The target is a bacterial L-fucose mutarotase.

Target sequence: MPRLYYALDLRDDPAAIAEYEDWHRPGVVWPEVVASIRAAGIEDMEIFRTGNRLVMMVQVPDGYDAGSRRAADADNPRVQAWEGLMDRYQQRLPWARPGEKWVPMRGIFSLKEALAGSGTTPRSGGADG

Starting minibinder sequence: MDIYVYRSKKLDMVIFIPKDPDDPDLYKVFLFMKEGDKETYKEFFASREEAEKLLAYVKENYQ

Predicted starting complex, target first:
Amino acid sequence: MPRLYYALDLRDDPAAIAEYEDWHRPGVVWPEVVASIRAAGIEDMEIFRTGNRLVMMVQVPDGYDAGSRRAADADNPRVQAWEGLMDRYQQRLPWARPGEKWVPMRGIFSLKEALAGSGTTPRSGGADG
Amino acid sequence: MDIYVYRSKKLDMVIFIPKDPDDPDLYKVFLFMKEGDKETYKEFFASREEAEKLLAYVKENYQ
């Protein structure tokens, strides 16, 4: 069950950050947004904050297509209204592509992969890092 | 009025989002209504005055 990770910033304003978090509390987040996530086949989703930086984890089934979710969201007025609300709090990352909010993160280390290779390749590459 | 969300059983949802957070003269409005089995969606811009009147109207008539 692959996990996908994305980054995004909030405006660096404590009041805005607090409001953003309040919108995501259980019972506050719109049921229609939660339903759209489930309809995309997403198995789990969590958002973490440090300062004004967010990291989102999305757990997806094999064969998941992020493009299909993006297209479905574009046609869902409830999701679009939610995105419009979230725009008030969010700040695009400097390297975000045009039209991109949540920026995909590249995995750079996996303990599971490192352990899987240790028995067959004593050196899997550089050991610094 | 700043960002406002109103929901009720008679009115599914209406959302008011200022187009400019620093000078909210114009609002983007998302209106979702349920009338029996029929669902209606409207999306439009409104002035501050129009948005406040709409909010007052729906709070009075769609509880």

All structures and binding outcomes described here were predicted by computation, and none was measured in an assay.

## Trial 1: K38E

Scoring of K38E placed its predicted binding about level with the running best, at this point the starting design. Neither lysine nor glutamate at this site in the binder's fourth strand held a steady target contact, which probably explains why reversing the charge mattered so little. Lys38 stayed.

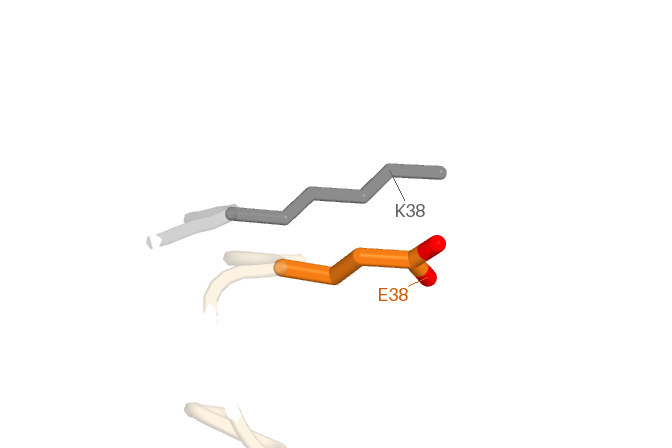
K38E, with no target residue near enough to draw; close-ups show the old side chain in gray, the new in orange and target residues in blue. In every panel, a dashed line is a polar contact in that particular model; the text follows the consensus of the predictions, so the two can differ.

## Trial 2: I17E, P21V, F32V

Benchmarked against the running best, the I17E/P21V/F32V variant ranked far lower for predicted binding and was discarded. The binder's loop residues Ile17 and Pro21 had both rested against target Arg88, with Ile17 also touching Gly84 and Leu85. Binder Phe32, in the third strand, had covered target Pro77, Arg78 and Ala81. The variant could not be placed reliably on the target. Lost nonpolar surface was a plausible cause, though no single mutation could be blamed.

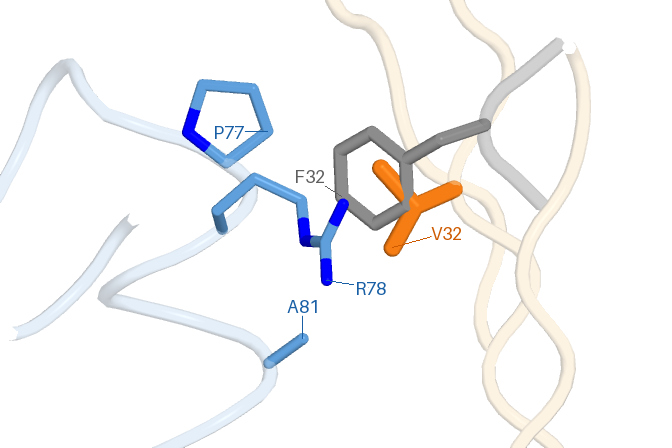
F32V beside target Pro77, Arg78 and Ala81.

## Trial 3: M13E, F30V, F32L

Variant M13E/F30V/F32L behaved in the model as a severely compromised binder and was dropped. Binder Met13, in the second strand, had lain against target Trp30, while the third-strand phenylalanines shared target Ala81. No dependable binding geometry emerged. Placing a charge beside a tryptophan while removing two aromatic rings may have stripped away too much hydrophobic contact.

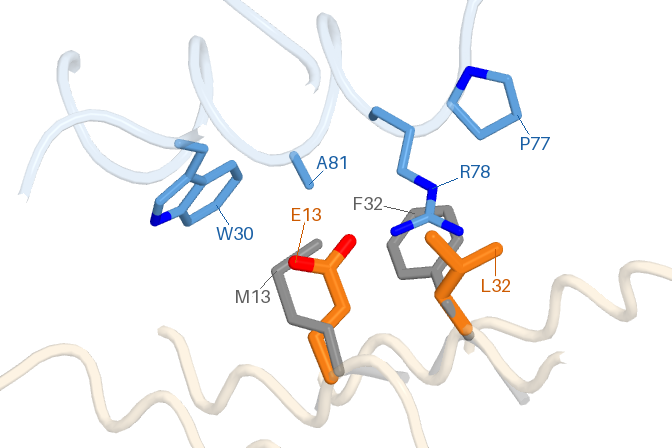
F32L and M13E, overlaid on the earlier design's pose, with target Trp30, Pro77, Arg78 and Ala81.

## Trial 4: D2V, I3Q, Y41I

The D2V/I3Q/Y41I variant was scored against the running best. Its predicted binding was judged worse, and it was set aside. Binder Asp2 had formed a salt bridge with target Arg88, first-strand Ile3 had nestled against Leu85, Arg88 and Tyr89, and fourth-strand Tyr41 had touched Pro77. The variant's placement was uncertain. Valine could not form the salt bridge, but that loss could not be separated from the other changes.

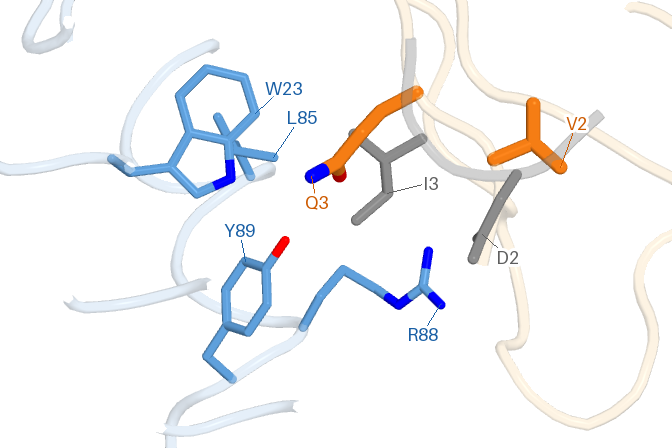
I3Q and D2V, overlaid on the earlier design's pose, near target Trp23, Leu85, Arg88 and Tyr89.

## Trial 5: F30W

Model output for F30W indicated improved binding, and this variant became the running best. Both the old and new rings on the binder's third strand lay against target Ala81, so the contacts alone did not explain the gain. Alanine's small side chain leaves room on a helix surface, which the broader indole may have covered more fully.

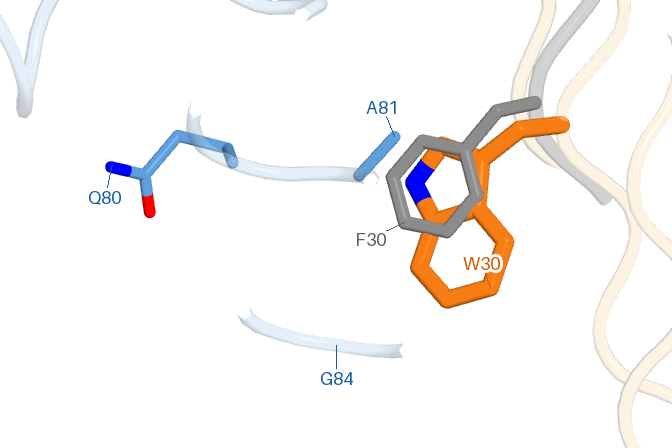
F30W beside target Gln80, Ala81 and Gly84.

## Trial 6: V5Q, D12E, I17K

Scoring of V5Q/D12E/I17K placed its predicted binding above the running best, and all three mutations were carried forward. In the binder's first strand, Gln5 kept valine's contact with target Trp23 and added a hydrogen bond to target Trp30. Binder Glu12 preserved the salt bridge to target Arg78, while Lys17 exchanged isoleucine's packing for a backbone hydrogen bond with Arg88.

Neighboring contacts shifted too. Binder Val14 replaced Met13 and Ile15 against target Trp30, binder Phe16 reached target Gly84, and binder Ile3 traded target Tyr89 for Trp23. The gain may have reflected this wider rearrangement and could not be assigned to one mutation.

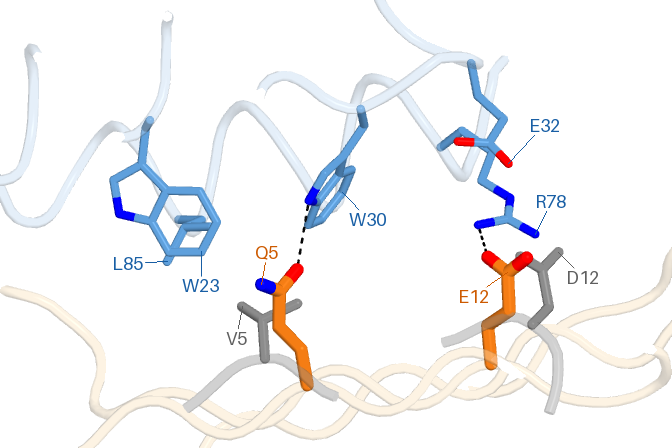
D12E and V5Q among target Trp23, Trp30, Glu32, Arg78 and Leu85.

## Trial 7: I3Y

Benchmarked against the running best, I3Y ranked far lower for predicted binding, so Ile3 stayed. This binder residue had fitted among target Trp23, Leu85 and Arg88, whereas the tyrosine variant found no reliable placement. The ring's shape or its hydroxyl may have suited that largely nonpolar site poorly.

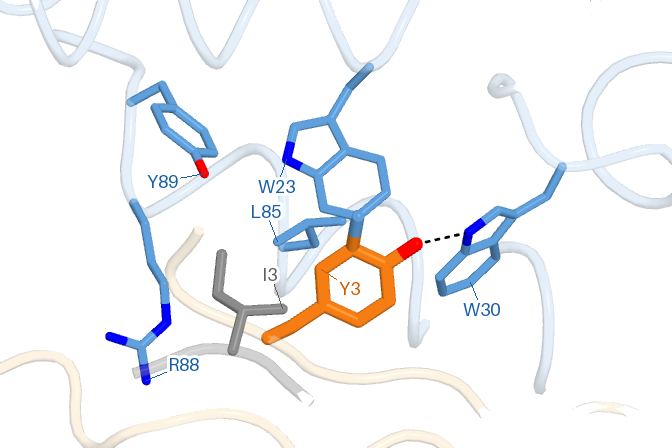
I3Y among target Trp23, Trp30, Leu85, Arg88 and Tyr89.

## Trial 8: I15A

Variant I15A behaved as an improved binder in the prediction and became the running best. Neither side chain at this second-strand position held a steady target contact, although the salt bridge from binder Asp2 to target Arg88 reappeared. The smaller residue may have let the sheet settle differently, but any such effect was indirect.

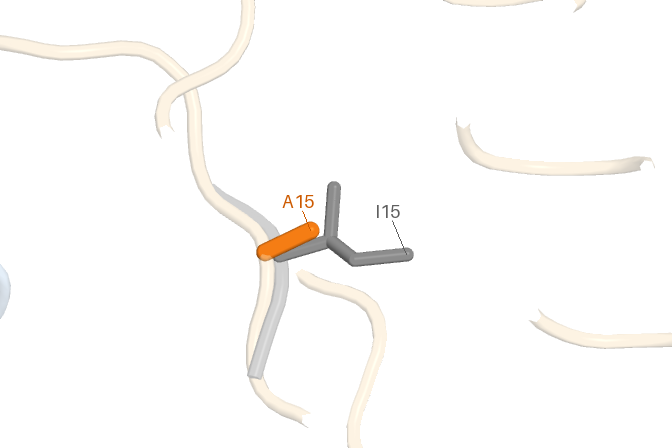
I15A, with no target residue close enough to draw.

## Trial 9: V14I

The V14I variant was scored against the running best, and its predicted binding was judged about equivalent. Both branched side chains reached from the binder's second strand to target Trp30, so the extra carbon apparently added little. Val14 was retained.

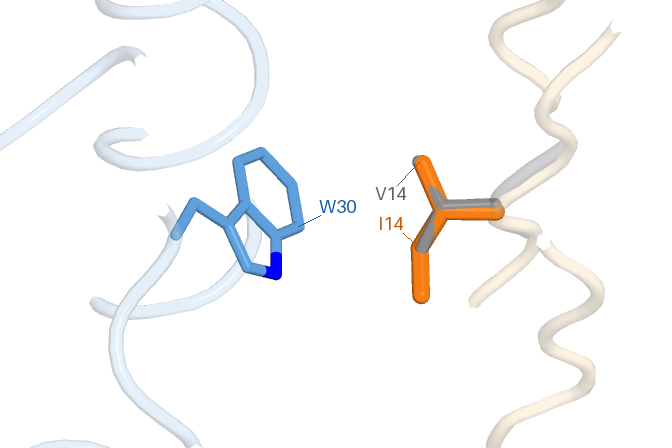
V14I beside target Trp30.

## Trial 10: K19W, F32Q

Model output for K19W/F32Q indicated greatly impaired binding, and neither mutation was kept. The binder's loop residue Lys19 had leaned on target Asp87 and hydrogen-bonded to the backbone of Gln90, while binder Phe32 had covered Pro77, Arg78 and Ala81. The model could not settle on a bound arrangement. Losing either the flexible amine or the nonpolar ring could have contributed.

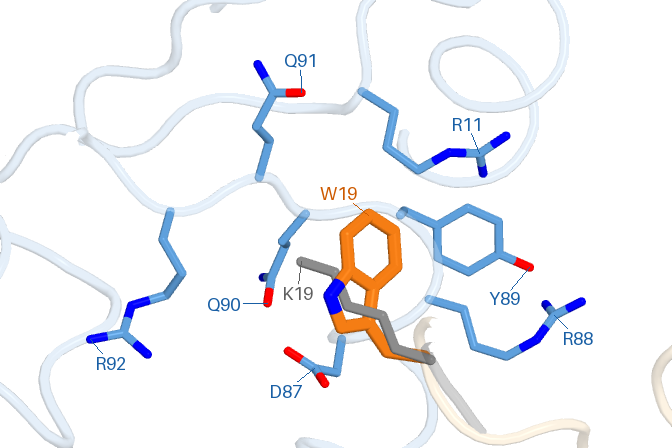
K19W, overlaid on the earlier design's pose, near target Asp87, Arg88, Gln90 and their neighbors.

## Trial 11: F32A

Scoring of F32A placed its predicted binding far below the running best, so Phe32 stayed. Where the ring had spanned target Pro77, Arg78 and Ala81, alanine only grazed Arg78. Binder Trp30 shifted from Pro77 to Arg78, binder Ile3 lost target Leu85, and binder Gln5 lost its hydrogen bond. This single mutation suggested that the ring both filled its own site and steadied distant contacts.

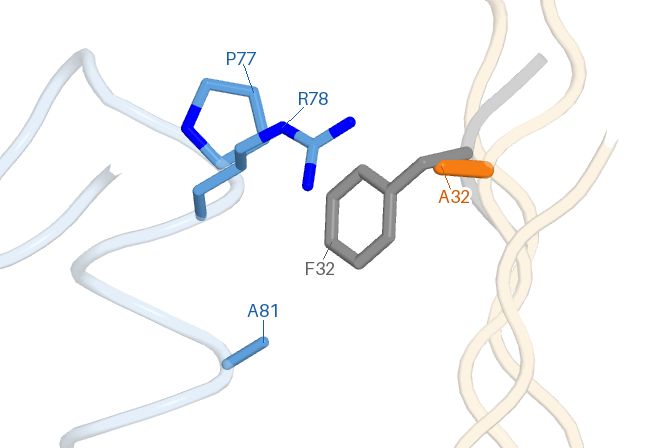
F32A beside target Pro77, Arg78 and Ala81.

## Trial 12: K17D

Benchmarked against the running best, K17D ranked far lower for predicted binding and was rejected. The backbone hydrogen bond with target Arg88 survived. Nearby, however, binder Lys19 lost its contacts with target Asp87 and Gln90 and lay close to the like charge of Arg88. An acid at position 17 may have disturbed the loop, even though pairing it with an arginine might seem attractive.

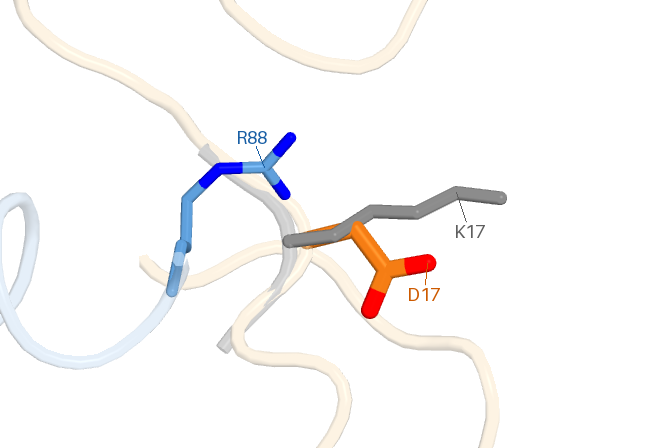
K17D beside target Arg88.

## Trial 13: F16Y

Variant F16Y behaved in the model as a binder roughly equivalent to the running best, and Phe16 was retained. Both rings on the binder's second strand lay across target Gly84, Leu85 and Arg88. Tyrosine added a hydrogen bond to the backbone of target Ala81, whose benefit may have been offset by the cost of taking the hydroxyl out of water.

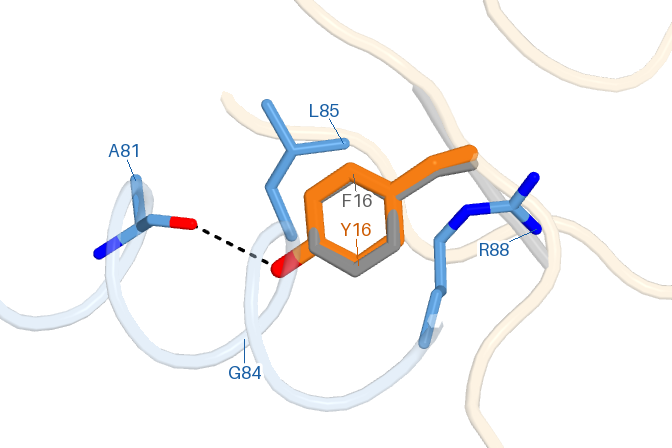
F16Y beside target Ala81, Gly84, Leu85 and Arg88.

## Trial 14: E12D, A51V

The E12D/A51V variant was scored against the running best. Its predicted binding was judged better, and both mutations were carried forward. Restored to the binder's second strand, Asp12 kept the salt bridge with target Arg78 and now packed against it too, though it remained near the like-charged Glu32. Binder Arg7 gained contact with target Pro31. Position 51, in the binder's helix, had no steady target contact before or after. A snugger fit at Arg78 was plausible, but an indirect contribution from Val51 could not be excluded.

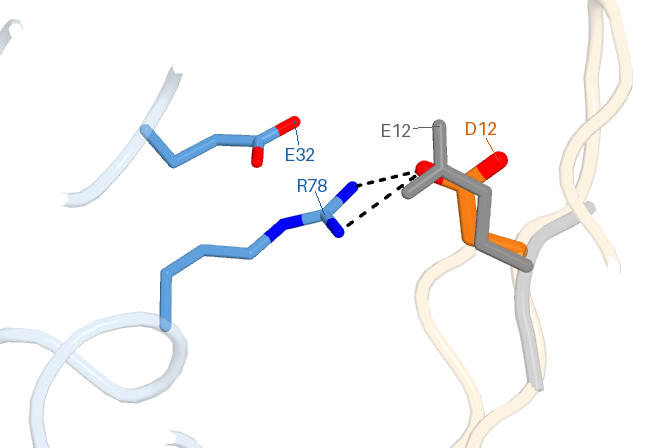
E12D with target Glu32 and Arg78.

## Trial 15: F32Q

Model output for F32Q indicated greatly impaired binding, and Phe32 again stayed. Glutamine hydrogen-bonded to target Arg78 but gave up the ring's packing. Binder Trp30 moved from target Gln80 to Arg78, and binder Arg7 and Asp12 lost their newly gained packing. A polar bond apparently could not replace broad aromatic coverage, consistent with every earlier substitution here.

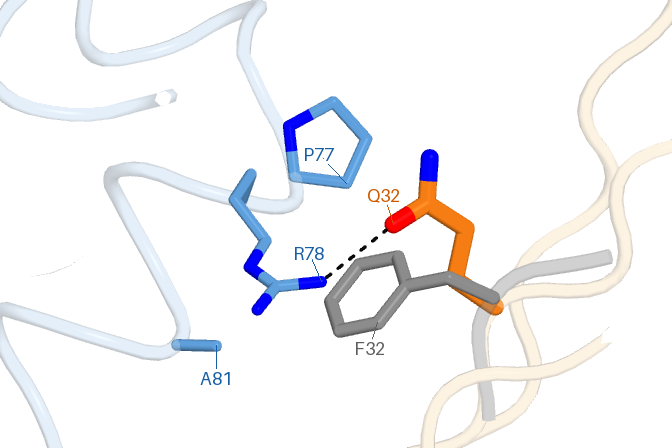
F32Q beside target Pro77, Arg78 and Ala81.

## Trial 16: D2N, R7V

Scoring of D2N/R7V placed its predicted binding below the running best, and the pair was dropped. Binder Asp2 had paired with target Arg88, while first-strand Arg7 had paired with target Glu32 and touched Pro31. Neither neutral replacement held a steady contact. Losing these salt bridges probably outweighed any relief of repulsion between binder Arg7 and target Arg78.

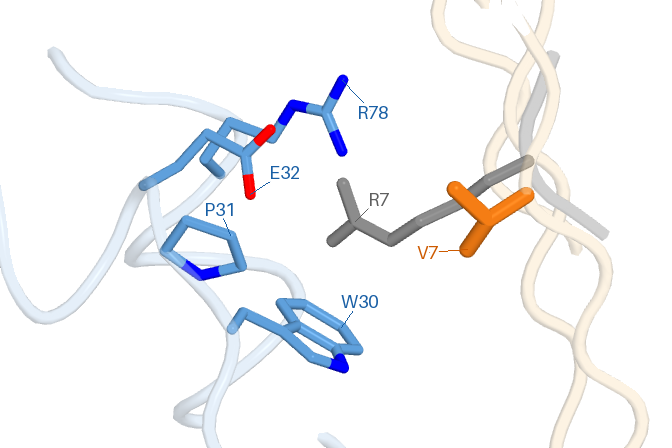
R7V near target Trp30, Pro31, Glu32 and Arg78.

## Trial 17: I3W, Y41E

Benchmarked against the running best, I3W/Y41E ranked about equally for predicted binding and was not adopted. Binder Trp3 kept contact with target Trp23 and hydrogen-bonded to target Glu19, but left Leu85 and Arg88. Binder Asp2 gained packing against Arg88, and binder Glu41 still touched Pro77. Gains and losses may have balanced. Since tryptophan was accommodated here, bulk alone seemed unlikely to explain the tyrosine result at position 3.

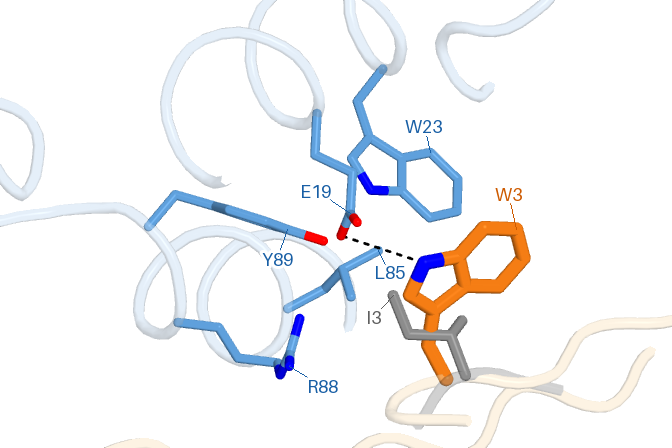
I3W among target Glu19, Trp23, Leu85, Arg88 and Tyr89.

## Trial 18: D12Q, V14I, F16L

Variant D12Q/V14I/F16L behaved as a compromised binder in the prediction and was discarded. Binder Gln12 touched target Trp30 but had only a hydrogen bond to Arg78 in place of the salt bridge. Binder Ile14 additionally reached target Leu85, and Leu16 kept phenylalanine's partners. Elsewhere, binder Ile3 lost target Trp23, Gln5 lost its hydrogen bond, and Lys19 lost target Asp87. Because V14I alone had made little difference, the lost charge or ring seemed the likelier cause.

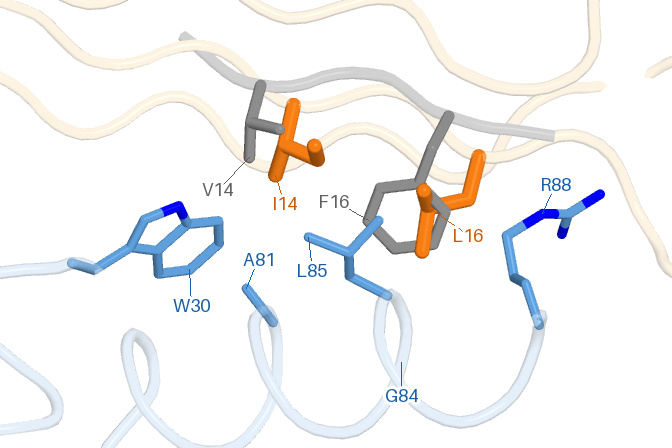
F16L and V14I near target Trp30, Ala81, Gly84, Leu85 and Arg88.

## What the predictions favored

The overall best design came from trial 14 and carried V5Q, I15A, I17K, F30W and A51V, with position 12 returned to aspartate. Its predicted binding was far better than that of the start, and its interface was modelled with confidence.

Final sequence: MDIYQYRSKKLDMVAFKPKDPDDPDLYKVWLFMKEGDKETYKEFFASREEVEKLLAYVKENYQ

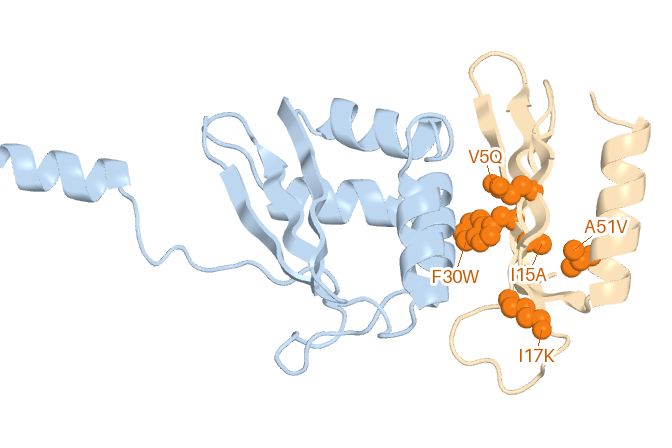
The final complex, with the target pale blue, the binder pale orange and side chains that differ from the start shown as orange spheres.

The predictions favored a binder sheet that laid aromatic rings over the target's helical surface from Pro77 to Arg88. Binder Phe32 over Pro77, Arg78 and Ala81 was the clearest requirement, with tryptophan preferred at position 30 and either phenylalanine or tyrosine at 16. Against target Trp23 and Trp30, the favored design presented nonpolar Ile3 and Val14 together with hydrogen-bonding Gln5. Alanine was preferred to isoleucine at position 15.

Around this core, the predictions favored complementary charges, with binder Asp2 facing target Arg88, binder Arg7 facing Glu32, and binder Asp12 and Glu39 facing Arg78, although these pairs were not tested individually. Binder Lys17 and Lys19 held the loop beside target Asp87, Arg88 and Gln90. The changes to avoid, on these predictions, were a smaller or polar residue at position 32, an acid at 17, tyrosine at 3 and combinations that removed the salt bridges.